Reading an antibody interface on a BrnT family toxin

The antibody covers a stretch of the toxin's beta strands, along with neighbouring loops and helices, where aromatic side chains lie beside charged ones. The target is a BrnT family toxin from the Rhizobium/Agrobacterium group, and the binder is an Fv with heavy and light chains. All structures and outcomes here are computed, so each verdict on binding is a prediction, not a measurement.

Target sequence: MKITFDETKRAKTLRERQLDMAHLTIDFFEHATVFEARDDRFMAIGEFDGLAVTVIFKFLGTEAISVISFRRASRKERTWI

Starting antibody: VH: EVQLVESGGGLVQPGGSLRLSCAASGLIFSEYAMRWVRQAPGKGLEWVSLISSGGSAFYADSVKGRFIISRHNSKNILYLQMNSLRAEDTAVYFCARFDFETMKWVWGQGTAVTVSA VL: DIQLTQSPSFLSASVGDRVTITCRASQGVPLPLAWYQQKPGRAPKLLIYAASTLQSGVPSRFSGSGSGTVFTLTISSLQPEDFATYYCQQYSKIRITFGQGTKLEIK

Here is the predicted structure of the unmutated complex.
Amino acid sequence: MKITFDETKRAKTLRERQLDMAHLTIDFFEHATVFEARDDRFMAIGEFDGLAVTVIFKFLGTEAISVISFRRASRKERTWI
Amino acid sequence: EVQLVESGGGLVQPGGSLRLSCAASGLIFSEYAMRWVRQAPGKGLEWVSLISSGGSAFYADSVKGRFIISRHNSKNILYLQMNSLRAEDTAVYFCARFDFETMKWVWGQGTAVTVSA
Amino acid sequence: DIQLTQSPSFLSASVGDRVTITCRASQGVPLPLAWYQQKPGRAPKLLIYAASTLQSGVPSRFSGSGSGTVFTLTISSLQPEDFATYYCQQYSKIRITFGQGTKLEIK
Repeated sequence: MKITFDETKRAKTLRERQLDMAHLTIDFFEHATVFEARDDRFMAIGEFDGLAVTVIFKFLGTEAISVISFRRASRKERTWI
Repeated sequence: EVQLVESGGGLVQPGGSLRLSCAASGLIFSEYAMRWVRQAPGKGLEWVSLISSGGSAFYADSVKGRFIISRHNSKNILYLQMNSLRAEDTAVYFCARFDFETMKWVWGQGTAVTVSA
Repeated sequence: DIQLTQSPSFLSASVGDRVTITCRASQGVPLPLAWYQQKPGRAPKLLIYAASTLQSGVPSRFSGSGSGTVFTLTISSLQPEDFATYYCQQYSKIRITFGQGTKLEIK
């Protein structure tokens, strides 16, 4: 499985939130709690570098995903780790 | 109230094909992923397939390559095209929907498929 | 895939008994765990979702608890209508899985 993202959004997320989409790994997604969400999106909630985080993503066929958003998990979302 | 109603089950010979339908009401169907789950006679529940709201499909290994999940969002219908049917596919087939906002599941009543010579 | 193992597989009990059914997961499942009741010839009926939240219309004698890898369904005072098979289901992954079931017989 390949992890993809928009480079402009990666740079903005790293600058504003100190979270780098390029550092997300398959291991993160394998250990995360994953829900289907609206508008063909999925949420992965898990631990990244000791932080509770939420990743919003889409599937690109059967072999890749596109990371759309990478942020700290909300208080409610932390209960799903 | 969300309601899911399956149809299209029946008796079919091994190697045959059958298409199941699930009519959905009481929801904005296009916003949700949908699933098929089956239960063989006297056995437990087995996930079969998921289709995302945008049409990405996922399958259990036991049906991959033989079954095709699809959806028609404007008609609020979920489909399961079952090809190359085997005796082990004999089961009641349920459609199901998860809502991530409420964390709740809704199930249909099921449609029976019998694969027998 | 997350494997769910229920214990016991079969349980015989009397009306009024307190009954506990356990679901063990092969890896952690924090909240996305559900319990179902299924009677012969019928669809599964949702009892508990999010590990411990009672579905509307389900009697308060049913309760769920647990986190991580171990979850329980409890019936505080067994009634004759509680004869059924009970299943746990995890939905913390896209590939949802179910326990093998616990058949509850009423003496």

Residues are numbered sequentially along each chain, not by an antibody scheme. Each mutant is made from and compared with the baseline, the best design so far.

1. Heavy Ser52, in CDR-H2, hydrogen-bonds to target Asp40 and touches Phe42, while light Ile94, in CDR-L3, rests on target Val34, Phe42 and Phe59. Is heavy Ser52→Asn + light Ile94→Met affinity-enhancing, affinity-reducing or neutral?

Prediction: affinity-reducing. The pose shifts, with heavy Asn52 merely touching target Asp40 and light Met94 keeping only target Phe42. Both positions lose contacts, so neither change can be blamed alone.

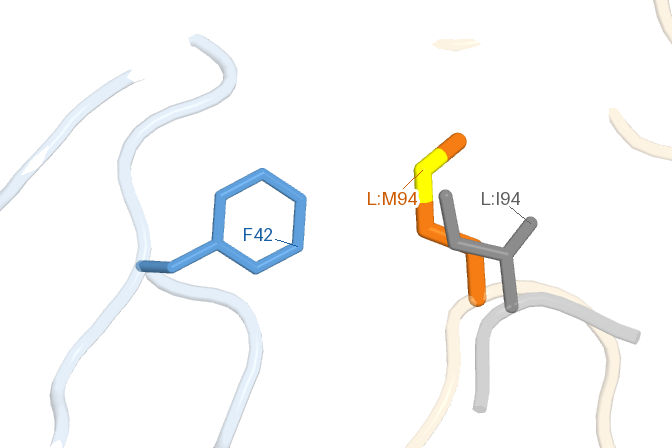
Light Ile94→Met beside target Phe42, with the old binder laid onto the new pose, the old side chain gray, the new one orange and the target blue. Each close-up shows one of several predicted models, with close polar atoms joined by dashes; the text goes by what most predictions agree on, which may be fewer bonds.

2. Heavy Phe58, in CDR-H2, lies against target Phe59, and heavy Phe100, in CDR-H3, against target Phe35. Is it true that heavy Phe58→Leu + Phe100→Tyr binds more poorly than the baseline?

Prediction: no, binding is comparable. Heavy Leu58 still meets target Phe59, and heavy Tyr100 covers target Phe35, Ala37 and Met43. Both sites seem to tolerate other bulky side chains, though opposing effects could cancel. The baseline stays.

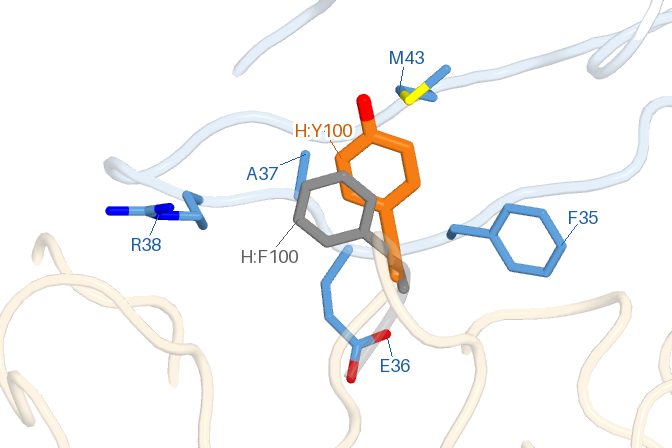
Heavy Phe100→Tyr with target Phe35, Glu36, Ala37, Arg38 and Met43.

3. Heavy Arg35, listed with CDR-H1, forms a salt bridge with target Glu36. Is heavy Arg35→Glu a good or bad idea for binding?

Prediction: a bad idea, as binding drops sharply. Heavy Glu35 finds no steady partner. The reversal removes the bridge and probably leaves two negative charges near each other.

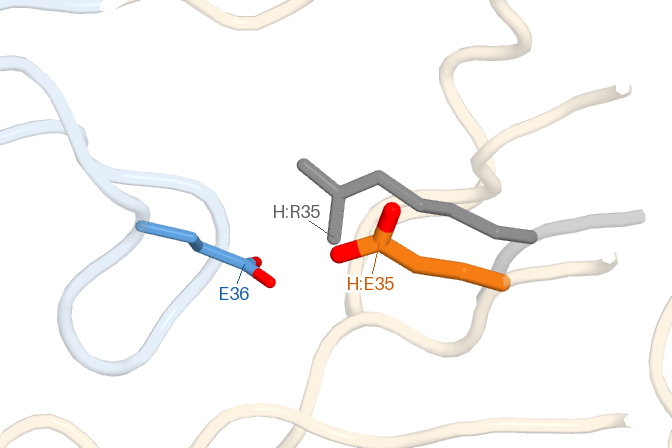
Heavy Arg35→Glu with target Glu36.

4. Light Ile94 sits against the hydrophobic group of target Val34, Phe42 and Phe59. Does light Ile94→Ser compromise binding?

Prediction: yes, severely. The serine makes no lasting contact, the pose moves, and the backbone hydrogen bond from light Ser92 to target Val34 disappears. A small polar side chain presumably cannot fill this greasy space.

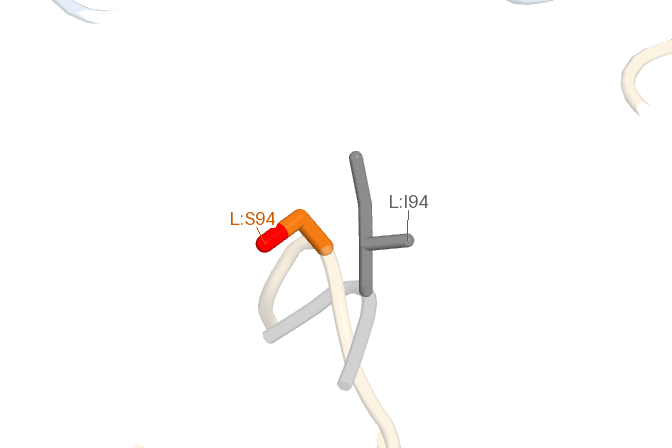
Light Ile94→Ser, with the old binder laid onto the new pose and no target residue near enough to draw.

5. Heavy Ser52 offers its hydroxyl to target Asp40 while touching Phe42. Is heavy Ser52→Tyr a gain, a loss or a wash?

Prediction: a loss. The tyrosine leans on target Asp40 without the hydrogen bond and leaves Phe42, and new bonds from heavy Ser53 to Asp40 do not make up for it. Asparagine also lost this bond, suggesting that the site suits serine's short reach.

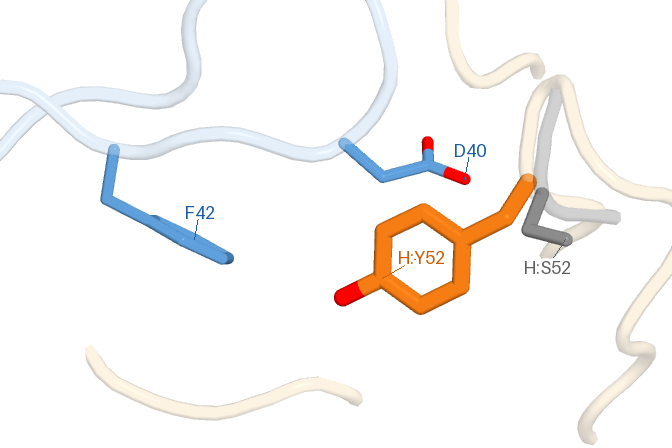
Heavy Ser52→Tyr with target Asp40 and Phe42, the old binder laid onto the new pose.

6. Light Ser92, in CDR-L3, makes a backbone-to-backbone hydrogen bond with target Val34. Does light Ser92→Val weaken binding?

Prediction: no, binding looks unaffected. Valine keeps the bond, which needs no particular side chain, and adds a contact with target Thr33 that brings no evident benefit. Serine is retained.

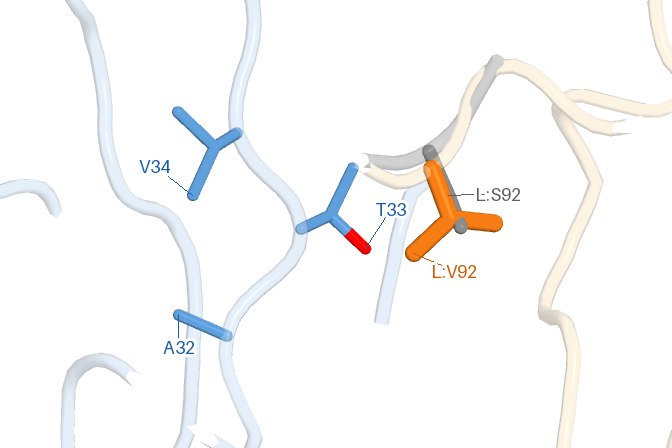
Light Ser92→Val with target Ala32, Thr33 and Val34.

7. Heavy Ser56, in CDR-H2, only grazes target Asp40 and Phe59. How would you classify heavy Ser56→Ile: enhancing, reducing or neutral?

Prediction: affinity-enhancing. Isoleucine settles against target Phe59 and Gly61, and nearby heavy Phe58 now reaches target Thr62. The larger hydrophobic side chain probably buries surface that serine left open. This mutant becomes the baseline.

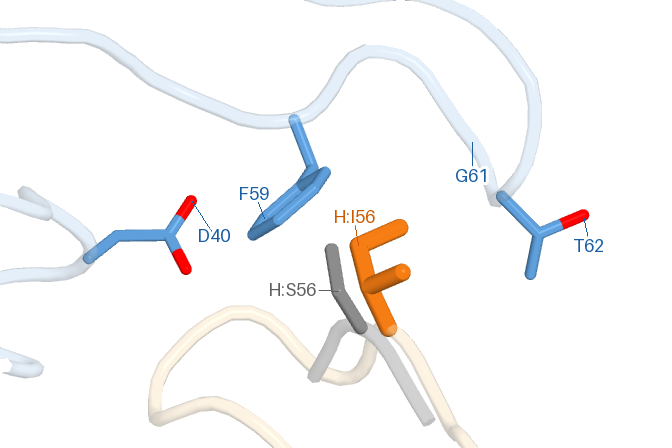
Heavy Ser56→Ile with target Asp40, Phe59, Gly61 and Thr62.

8. In CDR-H3 of this baseline, heavy Phe98 contacts target Phe35 and Glu36, and heavy Phe100 contacts target Met43. A colleague expects heavy Phe98→Tyr + Phe100→Leu to bind more poorly; do you agree?

Prediction: yes, it binds far more poorly. Heavy Leu100 touches target Phe35 and Met43, but heavy Tyr98 loses target Glu36, and heavy Met103 comes away from target Phe35. The added hydroxyl may be hard to accommodate, although the two changes are not separated here.

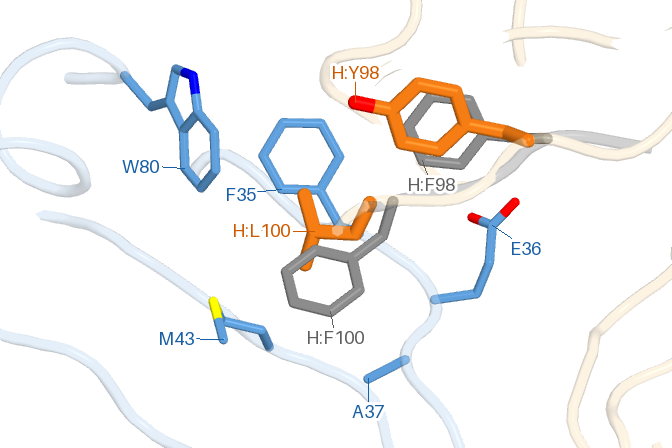
Heavy Phe98→Tyr + Phe100→Leu with target Phe35, Glu36, Ala37, Met43 and Trp80.

9. Light Ile94 now touches target Phe42 and Phe59. Is light Ile94→Leu a good idea or a bad one?

Prediction: a good idea, as affinity rises. Leucine reaches target Val34 and Phe35 as well as both earlier partners. It matches isoleucine in size but branches farther from the backbone, and that shape apparently fits better than isoleucine, flexible methionine or small serine. The change joins the baseline.

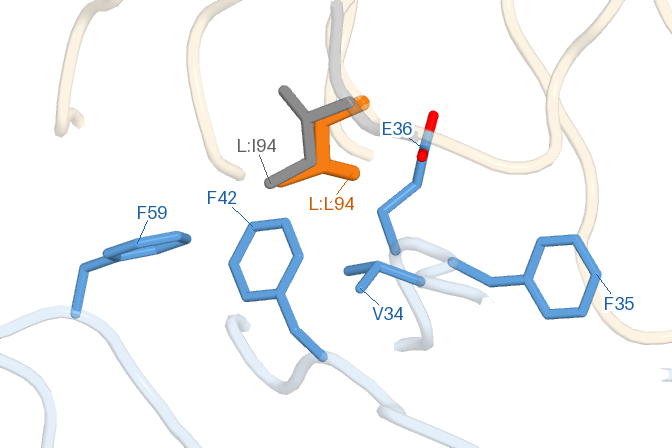
Light Ile94→Leu with target Val34, Phe35, Glu36, Phe42 and Phe59.

10. Light Ser92 still holds target Val34 through its backbone. Does light Ser92→Leu compromise binding relative to the baseline?

Prediction: yes, by a large margin. Like valine, leucine keeps the bond and touches target Thr33, while elsewhere heavy Phe58 loses target Thr62. These contacts hardly explain so large a drop, though the longer side chain may be crowded.

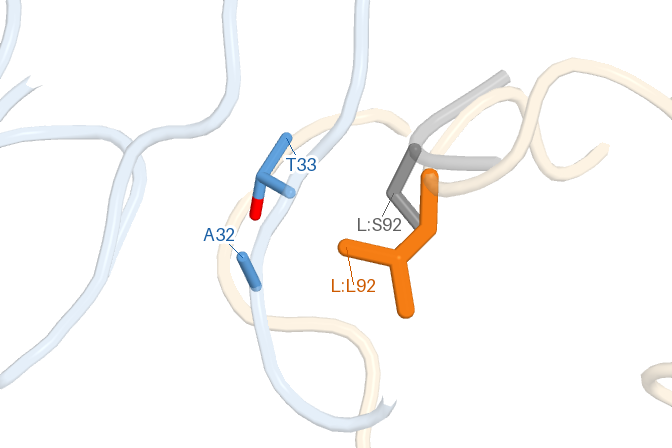
Light Ser92→Leu with target Ala32 and Thr33.

11. Heavy Ile56 rests on target Phe59 and Gly61, and light Lys93, in CDR-L3, hydrogen-bonds to the backbone of target Glu30 and Ala32. Is heavy Ile56→Leu + light Lys93→Glu a gain, a loss or a wash?

Prediction: a large loss. Neither new residue holds a stable contact, the binder shifts, and the salt bridge between heavy Glu31 and target Arg38 breaks. Glutamate cannot donate hydrogen bonds to backbone carbonyls as lysine can, which is a plausible cause, but the leucine may contribute too.

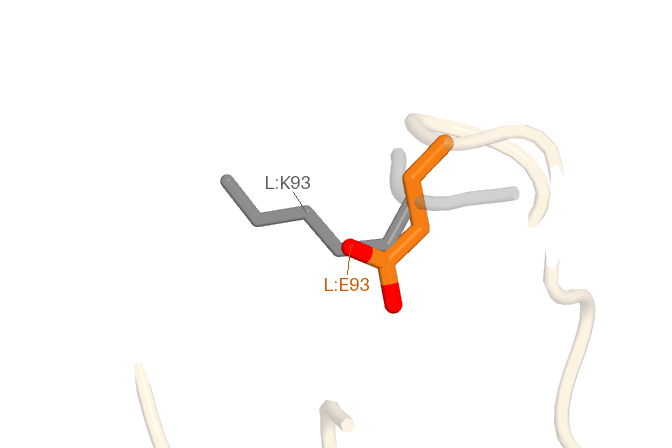
Light Lys93→Glu, with the old binder laid onto the new pose and no target residue within drawing range.

12. Light Pro30, in CDR-L1, touches Trp80 and Ile81 at the target's C-terminus. Does light Pro30→Val weaken binding?

Prediction: no, it looks much the same. Valine keeps both contacts, so the proline ring seems dispensable here. The baseline is unchanged.

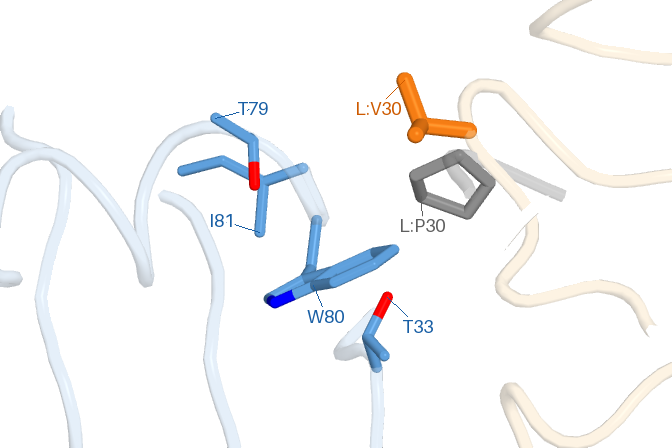
Light Pro30→Val with target Thr33, Thr79, Trp80 and Ile81.

13. Heavy Phe100 currently lies on target Phe35 and Met43, and light Pro30 on target Trp80 and Ile81. Is heavy Phe100→Leu + light Pro30→Ala affinity-enhancing, affinity-reducing or neutral?

Prediction: affinity-enhancing. Heavy Leu100 adds target Ala37 to its partners, while light Ala30 keeps only target Ile81. Leucine may nest better, but the credit belongs to the pair, and both enter the baseline. Its presence here also points to heavy Tyr98 as the likelier problem in mutant 8.

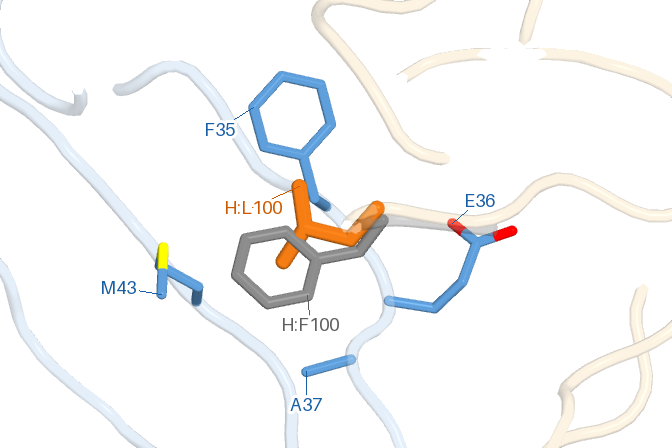
Heavy Phe100→Leu with target Phe35, Glu36, Ala37 and Met43.

14. Light Pro32, in CDR-L1, sits against target Phe35. Is it true that light Pro32→Val binds more poorly than the baseline?

Prediction: no, the two are comparable. Valine touches target Phe35 and Trp80, and light Ala30 and Ala50 also reach that tryptophan. The extra contacts yield no clear gain, so proline stays.

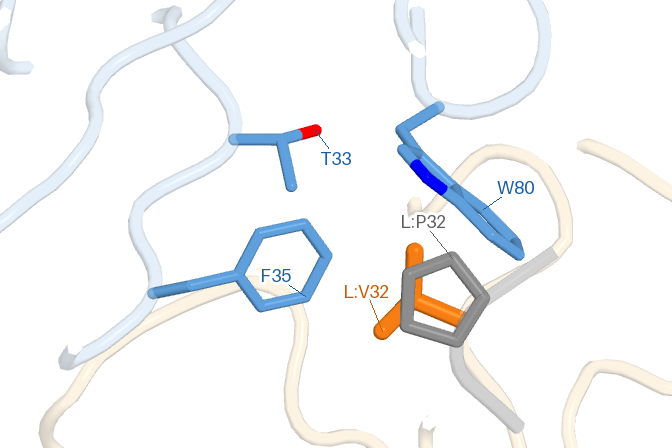
Light Pro32→Val with target Thr33, Phe35 and Trp80.

15. Light Ser92 retains its backbone bond to target Val34 in the updated baseline. Is light Ser92→Val a good or bad idea in this setting?

Prediction: neither, as binding holds steady. Valine again preserves the bond and meets target Thr33, and again it is not adopted. The position seems to have room for a compact side chain, though not for leucine.

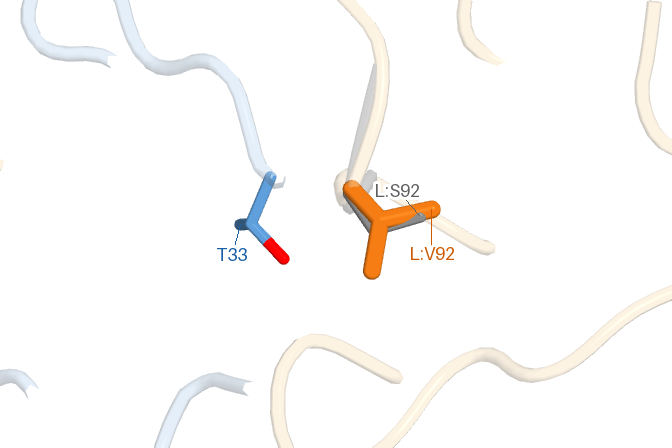
Light Ser92→Val with target Thr33.

16. Light Tyr91, in CDR-L3, lies against target Phe35. Does light Tyr91→Val compromise binding?

Prediction: yes, heavily. The mutant has no reliable modelled pose, so its contacts cannot be read. The aromatic ring may both cover target Phe35 and support the shape of its own loop.

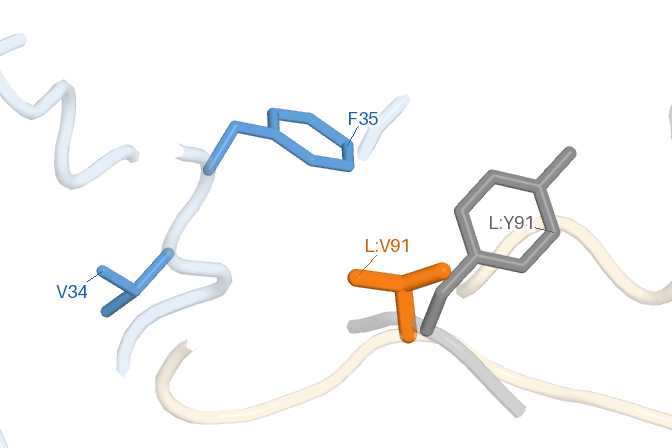
Light Tyr91→Val with target Val34 and Phe35, the mutant laid onto the earlier design's pose.

17. Light Leu31, in CDR-L1, touches target Thr79 and Trp80. Is light Leu31→Ile a gain, a loss or a wash?

Prediction: a wash. Isoleucine keeps both partners, suggesting that branching matters little at this edge of the interface. Leucine stays.

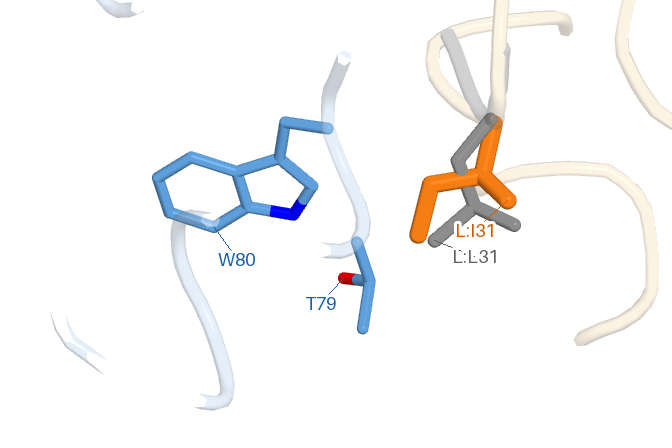
Light Leu31→Ile with target Thr79 and Trp80.

The best design overall is mutant 13, which carries heavy Ser56→Ile + heavy Phe100→Leu + light Pro30→Ala + light Ile94→Leu. It is predicted to bind far better than the starting antibody, and its interface is modelled with confidence.

Final antibody: VH: EVQLVESGGGLVQPGGSLRLSCAASGLIFSEYAMRWVRQAPGKGLEWVSLISSGGIAFYADSVKGRFIISRHNSKNILYLQMNSLRAEDTAVYFCARFDLETMKWVWGQGTAVTVSA VL: DIQLTQSPSFLSASVGDRVTITCRASQGVALPLAWYQQKPGRAPKLLIYAASTLQSGVPSRFSGSGSGTVFTLTISSLQPEDFATYYCQQYSKLRITFGQGTKLEIK

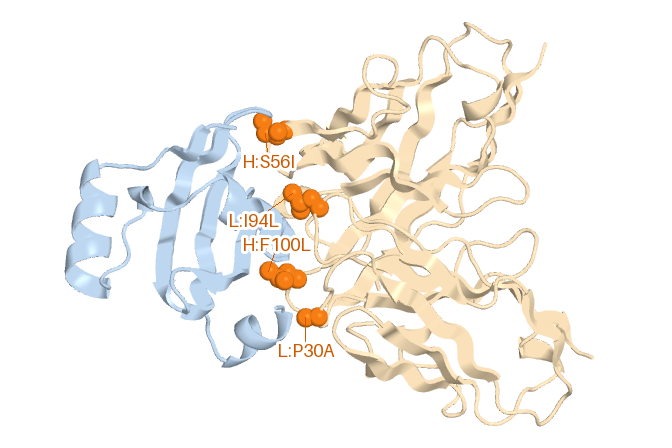
The whole final complex, with the target pale blue, the binder pale orange and the side chains that differ from the start as orange spheres.

What does this target want from a binder? The predictions favor well-fitted hydrophobic cover. That means leucine at light 94 against target Val34, Phe35, Phe42 and Phe59, and isoleucine at heavy 56 against target Phe59 and Gly61. Around target Phe35, they favor keeping light Tyr91 and probably heavy Phe98, with heavy Leu100 supported only in combination with light Ala30.

They also favor keeping the polar anchors: heavy Arg35 opposite target Glu36, a small serine at heavy 52 for target Asp40, and probably light Lys93 for the backbone of target Glu30 and Ala32. The best design retains the salt bridge from heavy Glu31 to target Arg38 as well. Light 92 bonds through its backbone and suits serine or valine, while light 30, 31 and 32 accept the modest hydrophobic swaps tried.

The predictions argue against reversing the anchoring charges, enlarging heavy 52, placing leucine at light 92, or shrinking light 91 or 94. Added contacts alone do not ensure better predicted binding.